# Design review: antibody Fv candidates against a Macro domain-containing protein from Bacillota

Target, a Macro domain-containing protein: MSNNKTQEERLDYLVEGFKADSDEYKEIQTPNSTEDKRRILRSLMNIRMPKELSSDVMKVQDEYLLERAAEKGVVNLSDIPVIRDGLSIWQGDITRLSVDVIVNAANSQMLGCFVPMHTCIDNCIHTFAGVQLRAECYRQMNELRMRL

Starting antibody Fv, the first running best: VH: DVQLQESGPSLVKPSQTLSLTCSVTGDSITSDYWSWIRKFPGNRLEYMGYVDSGGGAYYNPSLKSRISITRDTSKNQYYLDLNSVTTEDTATYYCANYIVKYWGQGTLVTVSA VL: DIVLTQSPATLSVTPGNSVSLSCRASQSIEILFHWYQQKSHESPRLLIKAATVLESGIPSRFSGSGSGTDFTLSINSVETEDFGMYFCQQRAGLPNTFGGGTKLEIK

Here is the predicted structure of the unmutated complex.
Amino acid sequence: MSNNKTQEERLDYLVEGFKADSDEYKEIQTPNSTEDKRRILRSLMNIRMPKELSSDVMKVQDEYLLERAAEKGVVNLSDIPVIRDGLSIWQGDITRLSVDVIVNAANSQMLGCFVPMHTCIDNCIHTFAGVQLRAECYRQMNELRMRL
Amino acid sequence: DVQLQESGPSLVKPSQTLSLTCSVTGDSITSDYWSWIRKFPGNRLEYMGYVDSGGGAYYNPSLKSRISITRDTSKNQYYLDLNSVTTEDTATYYCANYIVKYWGQGTLVTVSA
Amino acid sequence: DIVLTQSPATLSVTPGNSVSLSCRASQSIEILFHWYQQKSHESPRLLIKAATVLESGIPSRFSGSGSGTDFTLSINSVETEDFGMYFCQQRAGLPNTFGGGTKLEIK
């Protein structure tokens, strides 16, 4: 009932949530336009160090990102012509593909690209998967480092 | 509040390793990320890298594999090692926290024969 | 690397007058941008964070503006204690690069 936020309500909630989560940026003025809000949200997500996020903010982030994915258009495997057994060629943003696995061109730290609004695949994957991906990558890399 | 203090040699010969210590008081080094920044003659600042709260590190690619930043949580200190120095590494070296709000006093390191 | 270009390199001003310092980024960094002051024989001091937010304890005669690629630090009614070096820094990408600095000096 009360958890049916519109996409604009989700955006506002997330901007304030990620601002409050940041000691460095909590005092910035929130811009008025939807496009500027999207830019600041993505920037705050992109530069955020790996850490836990409150469950309330995470839930709204997941809902927001699912709607953003739908807005960009989901591409199914059935929409891509097969050129050979099990092999297809498609050119586009791989975060739009409805597939089981994608390959990321990650660096050795596996924490994603921190450059705000960057168009590299590593930044795009972390942006559209949500901040919890970076937190999990950090946890796994710490476990590997502790064993070495 | 948080205070940072650099220590180490002021003179290093070319081809040697420059080694510096930053002592942190007023906070645990596990609660933040900690940076090294240097200022060259002529007022150019260079961000060198950081050590994170888990002991991992980031290094500026311009320093390639010459740089190492490590920490010792029991001493509340973190360290800079810069290998194979040349006269171009002469600079004032600063430690700083991650958001670069708290700075040490800086220590001048001269690299000369 | 994201390059920050500060201008002018040197700015001469009579105390009481106002000045503006410029910093331009080679690509958009949104508001992930800070201003620092460094006086002779001191460590740098954070003045402005997030392009426009005055750090606690900094006099209100300092202000920052801009977003994206073009940023300005303004000092209204410069006081003698304001002379020194001013650096901009971006925190949008690693390495977090600095501008080349502007020296503010007495005219």

Structures and binding effects alike are computed: they are plausible estimates from a structure prediction model, and nothing here has been measured. H: and L: mark the antibody's heavy and light chains, and numbering runs sequentially along each chain.

## H:S53→A/L:E30→D/L:L32→F/L:R91→S

In the starting design, H:S53 only grazes target Y138. L:E30 forms a salt bridge with target R39 and also contacts M117, L:L32 sits among target Y25, I47 and P116, and L:R91 pairs with target E24. Predicted affinity is lower for this candidate, so the start remains the running best. None of the new side chains is placed with confidence. One plausible factor is L:R91→S, which removes a positive charge facing an acid, but the four substitutions cannot be separated.

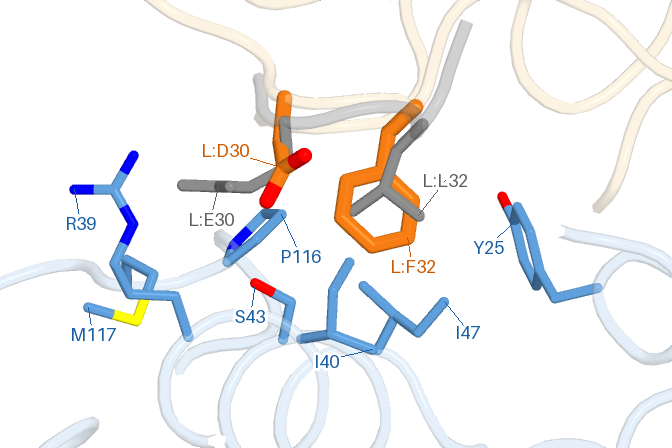
L:L32→F and L:E30→D near target Y25, R39, I47 and P116, with old side chains in gray, new ones in orange and target residues in blue. Dashes in these pictures mark polar contacts in a single prediction; only those that persist from model to model count as bonds in the text.

## H:G56→F/H:A57→V/L:L32→I/L:G93→L

Three of these positions are small and make only glancing contact: H:G56 with target R145, H:A57 with Q109 and L:G93 with V115. The fourth, L:L32, packs against target Y25, I47 and P116. The combination is disfavored by the calculation, and the start is kept. The model offers no reliable position for the replacements. Added bulk at the three small sites may crowd the interface, though this candidate cannot show which site matters.

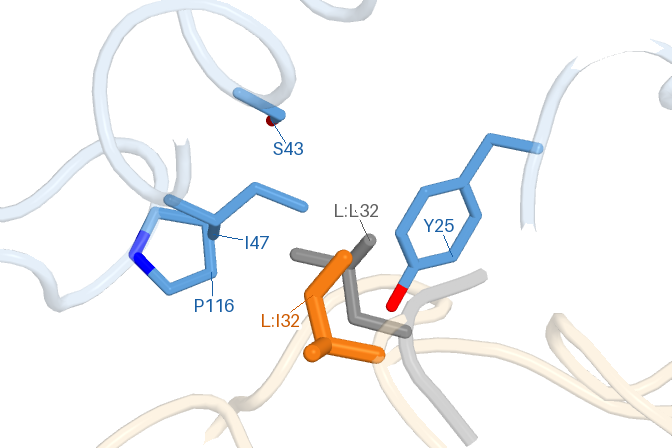
L:L32→I beside target Y25, S43, I47 and P116.

## H:Y50→R

This single substitution replaces a heavy-chain tyrosine that lightly touches target M49. The predicted effect is negative, and the running best does not change. Because nothing else differs, the loss belongs to this position. The arginine has no dependable modelled pose; a likely reason is that a charged side chain suits the neighborhood of nonpolar M49 less well than an aromatic one.

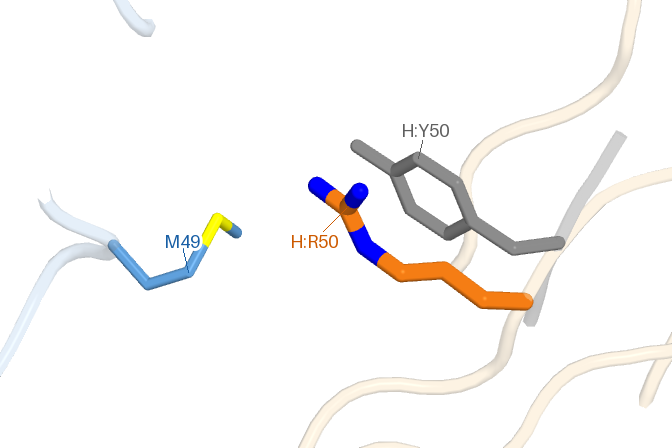
H:Y50→R beside target M49.

## H:Y50→R/H:S53→G/H:I99→E/L:L32→D

Here H:Y50→R returns with three partners. H:S53 skims target Y138, H:I99 packs against target E24, and L:L32 fills the space by Y25, I47 and P116. This candidate is predicted to be strongly deleterious, and the start still stands. The contacts of the new residues are unresolved. H:I99→E would bring a negative charge toward acidic E24, which probably contributes, but the shares of the four are unknown.

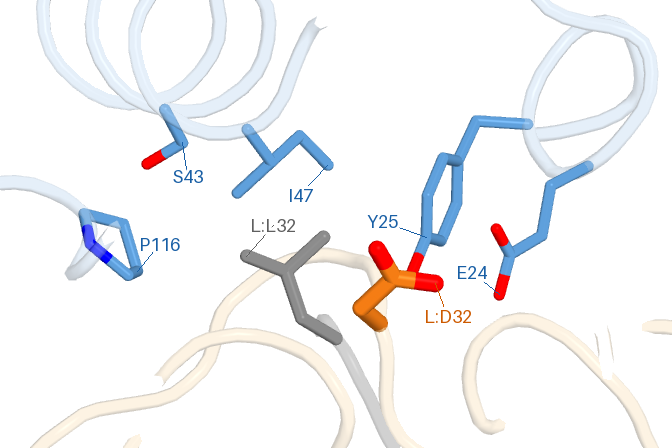
L:L32→D, laid onto the earlier pose, near target E24, Y25, I47 and P116.

## L:I31→W

L:I31 rests on target I28 and I40, a nonpolar patch. Replacing it with tryptophan, and changing nothing else, is predicted to be advantageous, so this candidate becomes the running best. The new side chain keeps both isoleucine contacts and adds target Y25, S43 and L44. The larger aromatic surface probably covers more of this mostly nonpolar area.

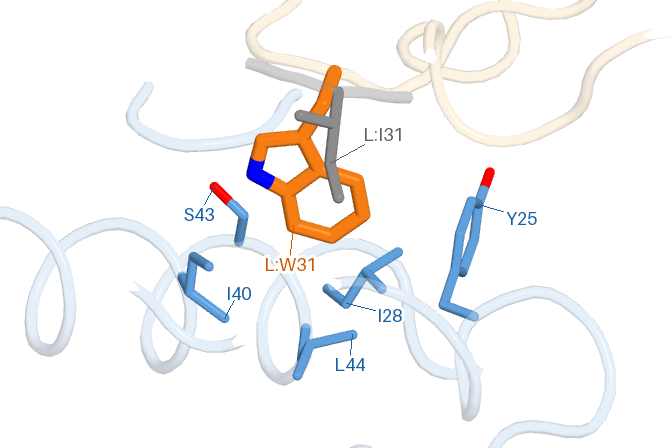
L:I31→W against target Y25, I28, I40, S43 and L44.

## L:H34→V

In the new running best, L:H34 hydrogen-bonds to target E24 and packs against E24 and Y25. Valine is the only change. Predicted affinity is much lower, and the substitution is dropped. The valine's placement is uncertain, but its side chain cannot hydrogen-bond, so the likely cost is the lost polar link to E24.

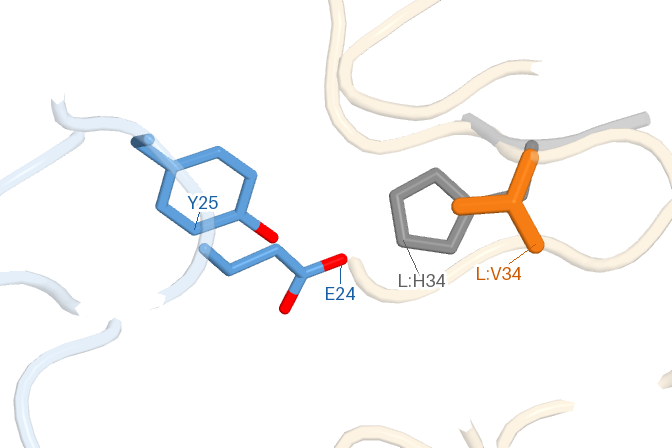
L:H34→V beside target E24 and Y25.

## L:A92→W

L:A92 is a small residue resting on target P116. This candidate puts a tryptophan there and leaves the rest of the running best alone. The substitution is strongly disfavored by the calculation and is not carried forward. No trustworthy pose emerges for the new ring. It may be too bulky for its present surroundings, but the contacts do not settle the question.

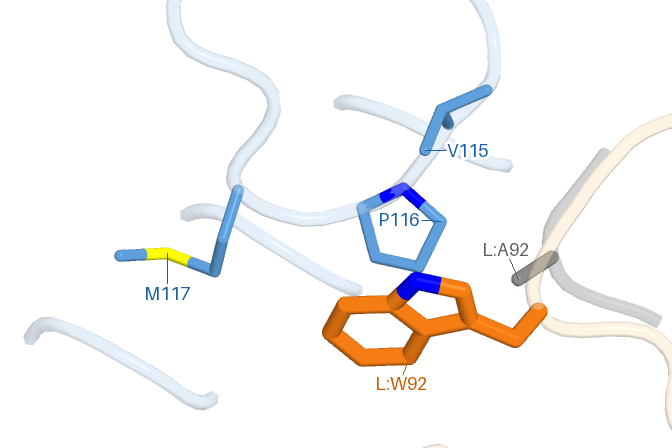
L:A92→W near target V115, P116 and M117.

## H:Y33→A/L:E30→M/L:A50→V/L:R91→A

H:Y33 packs against target M49, and L:A50 against Y25. L:E30 and L:R91 form salt bridges with target R39 and E24, with L:E30 also touching P116 and M117. Together the four changes are predicted to be severely damaging, leaving the running best in place. The model does not settle where the new side chains go. Two of them remove charges that face opposite charges on the target, a probable part of the loss, although no single change can be blamed.

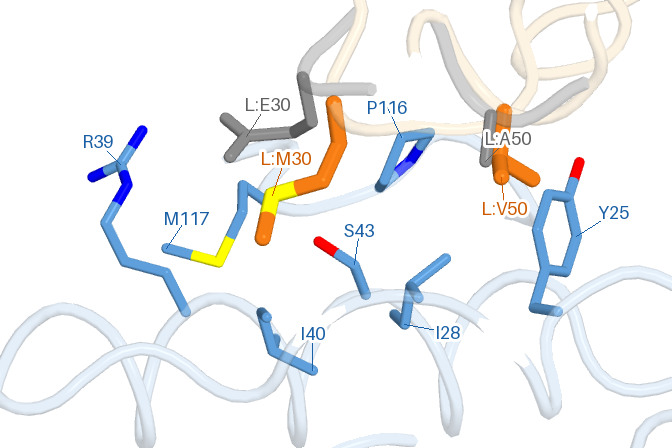
L:E30→M and L:A50→V, laid onto the earlier pose, near target Y25, R39, P116 and M117.

## H:Y33→Q/H:Y98→V/L:E30→Y/L:V53→A

H:Y33 and H:Y98 both pack against target M49. L:E30 bridges to target R39 and contacts P116 and M117, while L:V53 lies on E27 and I28. The predicted effect is strongly negative, and the running best is retained. The replacements have no clear modelled contacts. Losing both aromatic rings at M49 is one likely contributor, inseparable here from the light-chain changes.

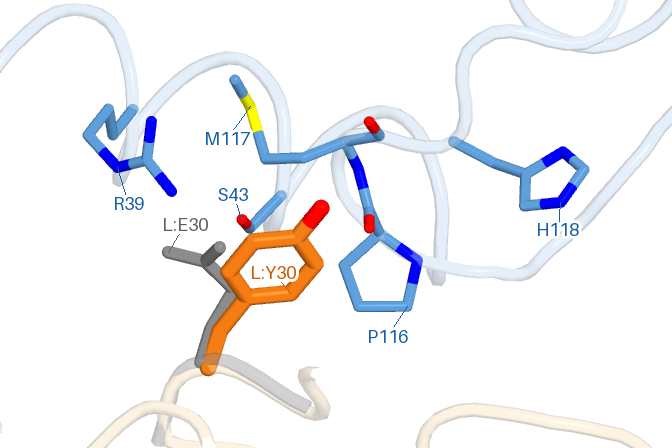
L:E30→Y, laid onto the earlier pose, near target R39, S43, P116, M117 and H118.

## H:Y33→D/H:G54→Q/H:Y98→S/L:G93→S

This candidate again changes both tyrosines that pack on target M49. It also alters H:G54, which brushes Y138, and L:G93, which brushes V115. Predicted affinity is far lower, so all four are set aside. The new side chains are not confidently positioned. Small, polar or charged groups probably suit M49 less than the tyrosine rings do, but the glycine changes may also matter.

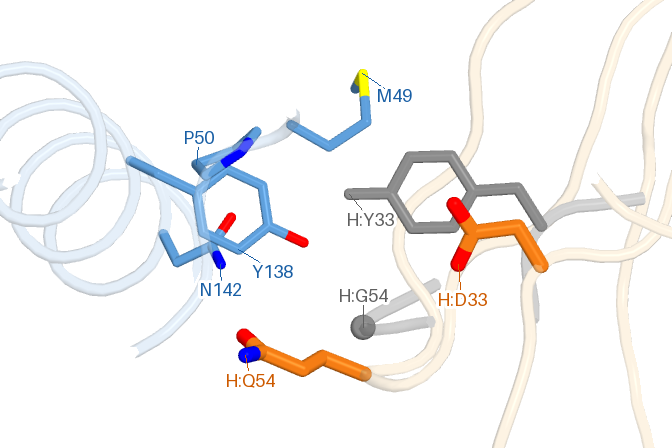
H:G54→Q and H:Y33→D near target M49, P50, Y138 and N142.

## H:Y33→W/L:E30→D/L:A92→W/L:P95→A

The running best has H:Y33 on target M49, L:E30 bridged to R39 and touching P116 and M117, and L:A92 on P116. L:P95 makes no steady target contact. This combination is predicted to be highly beneficial and becomes the running best. H:W33 now reaches target M49, P50 and Y138, L:D30 retains the salt bridge, and L:W92 packs on V115 and P116. Unchanged H:S53 gains hydrogen bonds to Y138, one through its backbone, and the backbone of H:A57 gains one to Q109. The broader aromatic contact at H:33 likely helps. L:A92→W was unfavorable alone, so its effect appears to depend on context; credit for the gain stays shared.

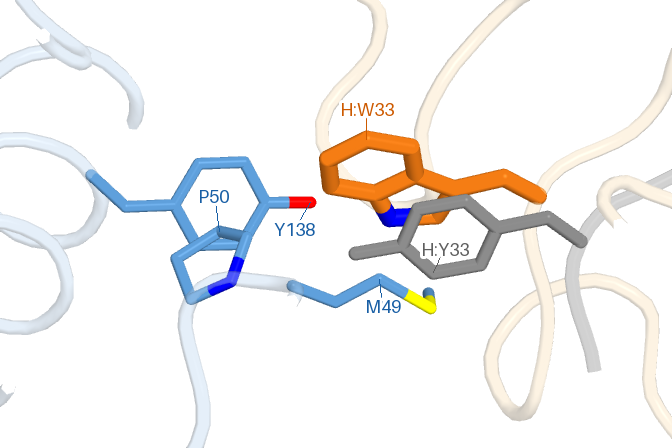
H:Y33→W against target M49, P50 and Y138.

## H:D52→L/H:G56→A/H:Y98→E/L:L32→Q

In the updated design, H:D52 packs against target Y138, H:G56 skims R145, H:Y98 covers M49, and L:L32 lies among Y25, I47 and P116. The set is heavily disfavored by the calculation and is not adopted. Its new contacts cannot be read reliably. Placing charged and polar groups at H:98 and L:32, where nonpolar contact dominates, is a likely problem, but not an isolated one.

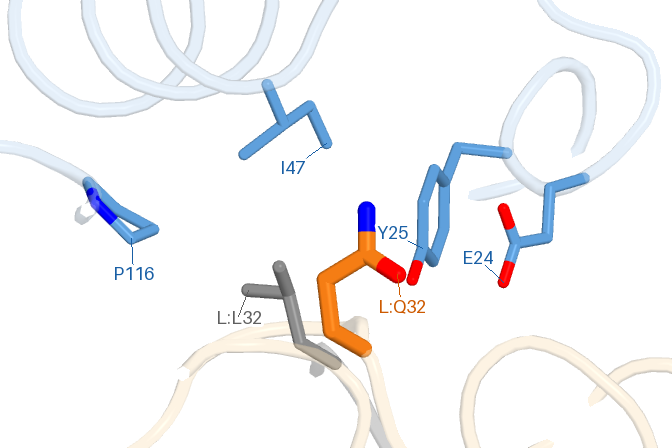
L:L32→Q, laid onto the earlier pose, near target E24, Y25, I47 and P116.

## H:W33→F/H:G54→Q/L:L32→M/L:A50→Y

H:W33 packs on target M49, P50 and Y138, while the backbone of H:G54 hydrogen-bonds to Y138. L:L32 contacts Y25, I47 and P116, and L:A50 contacts Y25. These changes are predicted to be very damaging, and the running best is unchanged. Poses for the new residues are too uncertain to interpret. Phenylalanine's smaller ring may cover less surface than tryptophan, but the other three changes leave the cause open.

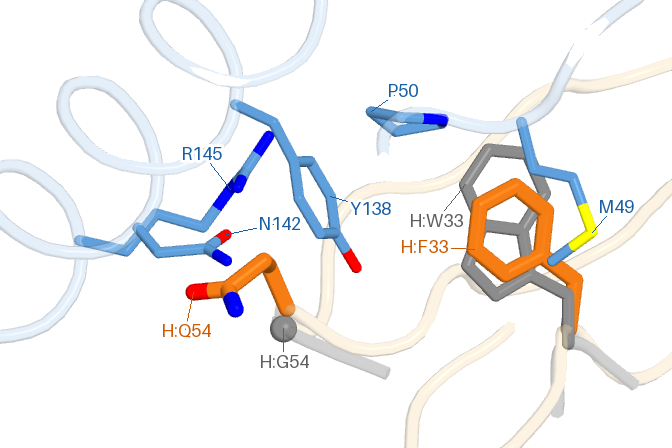
H:G54→Q and H:W33→F, laid onto the earlier pose, near target M49, P50, Y138 and R145.

## H:I99→L/L:H34→K/L:V53→K/L:N96→W

H:I99 packs on target E24, L:H34 hydrogen-bonds to E24 and packs on E24 and Y25, and L:V53 lies on E27. L:N96 has no lasting target contact. Predicted affinity is higher, and all four substitutions are carried forward. H:L99 contacts target D23 and E24, L:K34 forms a salt bridge with E24, L:K53 only skims E27, and L:W96 remains without a steady contact. Elsewhere, H:W33 adds L111 and F114 and H:Y50 packs on Q109, while backbone hydrogen bonds from H:S53, H:G54 and H:A57 are lost. The new charge pairing at E24 is a plausible benefit, though not an isolated one.

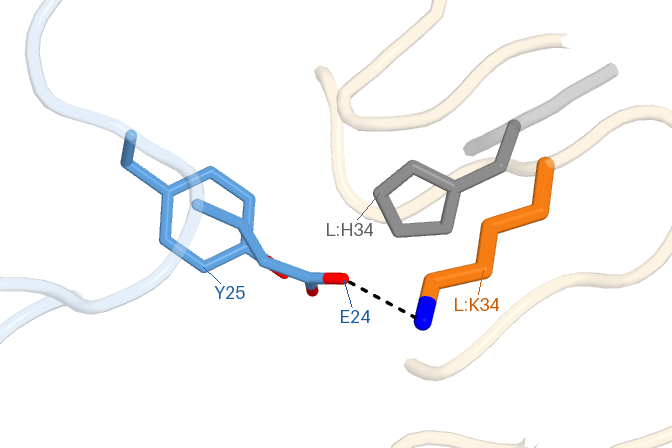
L:H34→K beside target E24 and Y25.

## H:S53→D/H:A57→F/L:D30→R/L:W92→Y

H:S53 hydrogen-bonds to target Y138, and H:A57 lightly touches Q109. L:D30 bridges to R39, and L:W92 packs on R39, P116 and M117. The candidate is predicted to be sharply deleterious, so the running best survives intact. The replacements lack a secure modelled arrangement. L:D30→R would set positive charge against positive R39, a probable contributor among four changes.

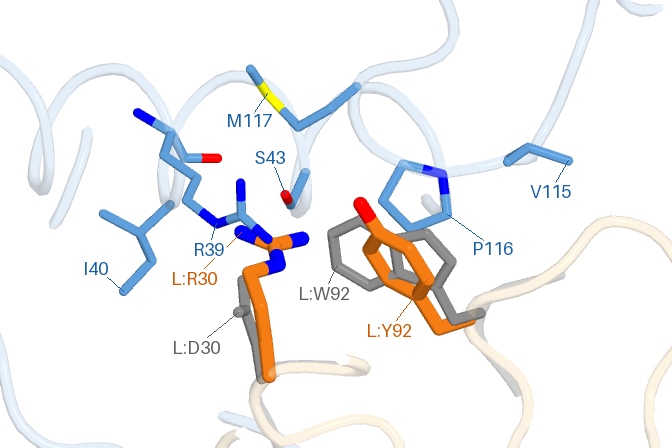
L:W92→Y and L:D30→R, laid onto the earlier pose, near target R39, V115, P116 and M117.

## The overall best design

The last running best is the overall best, with a predicted affinity far higher than the start's: VH: DVQLQESGPSLVKPSQTLSLTCSVTGDSITSDWWSWIRKFPGNRLEYMGYVDSGGGAYYNPSLKSRISITRDTSKNQYYLDLNSVTTEDTATYYCANYLVKYWGQGTLVTVSA VL: DIVLTQSPATLSVTPGNSVSLSCRASQSIDWLFKWYQQKSHESPRLLIKAATKLESGIPSRFSGSGSGTDFTLSINSVETEDFGMYFCQQRWGLAWTFGGGTKLEIK

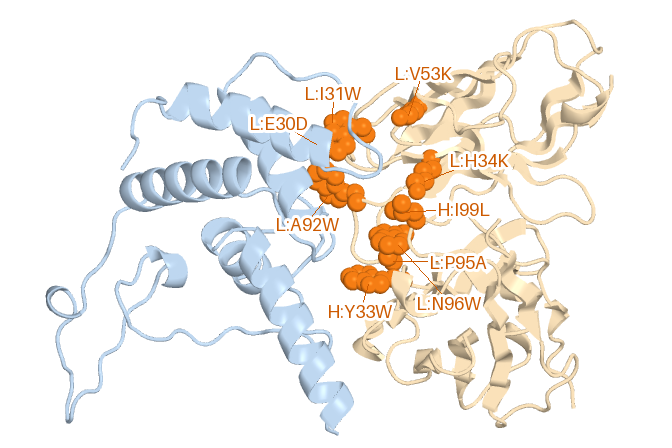
The whole complex, with the target in pale blue, the binder in pale orange and side chains that differ from the start as orange spheres.

## What this target wants from a binder

The predictions favor broad aromatic contact at two places. Tryptophan at L:31, supported by a single-substitution comparison, suits the target's I28 and I40 patch. Tryptophan at H:33 covers M49, P50, L111, F114 and Y138 in the final model; alanine, glutamine, aspartate and phenylalanine there all appear in unfavorable combinations. Keeping tyrosine at H:98 for M49 and at H:50 is also favored, and arginine at H:50 is unfavorable even alone.

Charge should complement the target. An acid at L:30 can pair with R39, while L:34 needs a side chain able to engage E24: histidine and lysine both do, and valine alone is strongly disfavored. Avoid an acid at H:99, where leucine sits beside D23 and E24, although that warning comes from a combined candidate.

Leucine at L:32 is the safest choice near I47 and P116, since every tested replacement occurs in a losing combination, but none was isolated. Similar caution applies to adding bulk at H:54, H:56 and H:57. Tryptophan at L:92 depends on its surroundings: unfavorable alone in an earlier design, it is part of the best one, packing on R39, P116 and M117.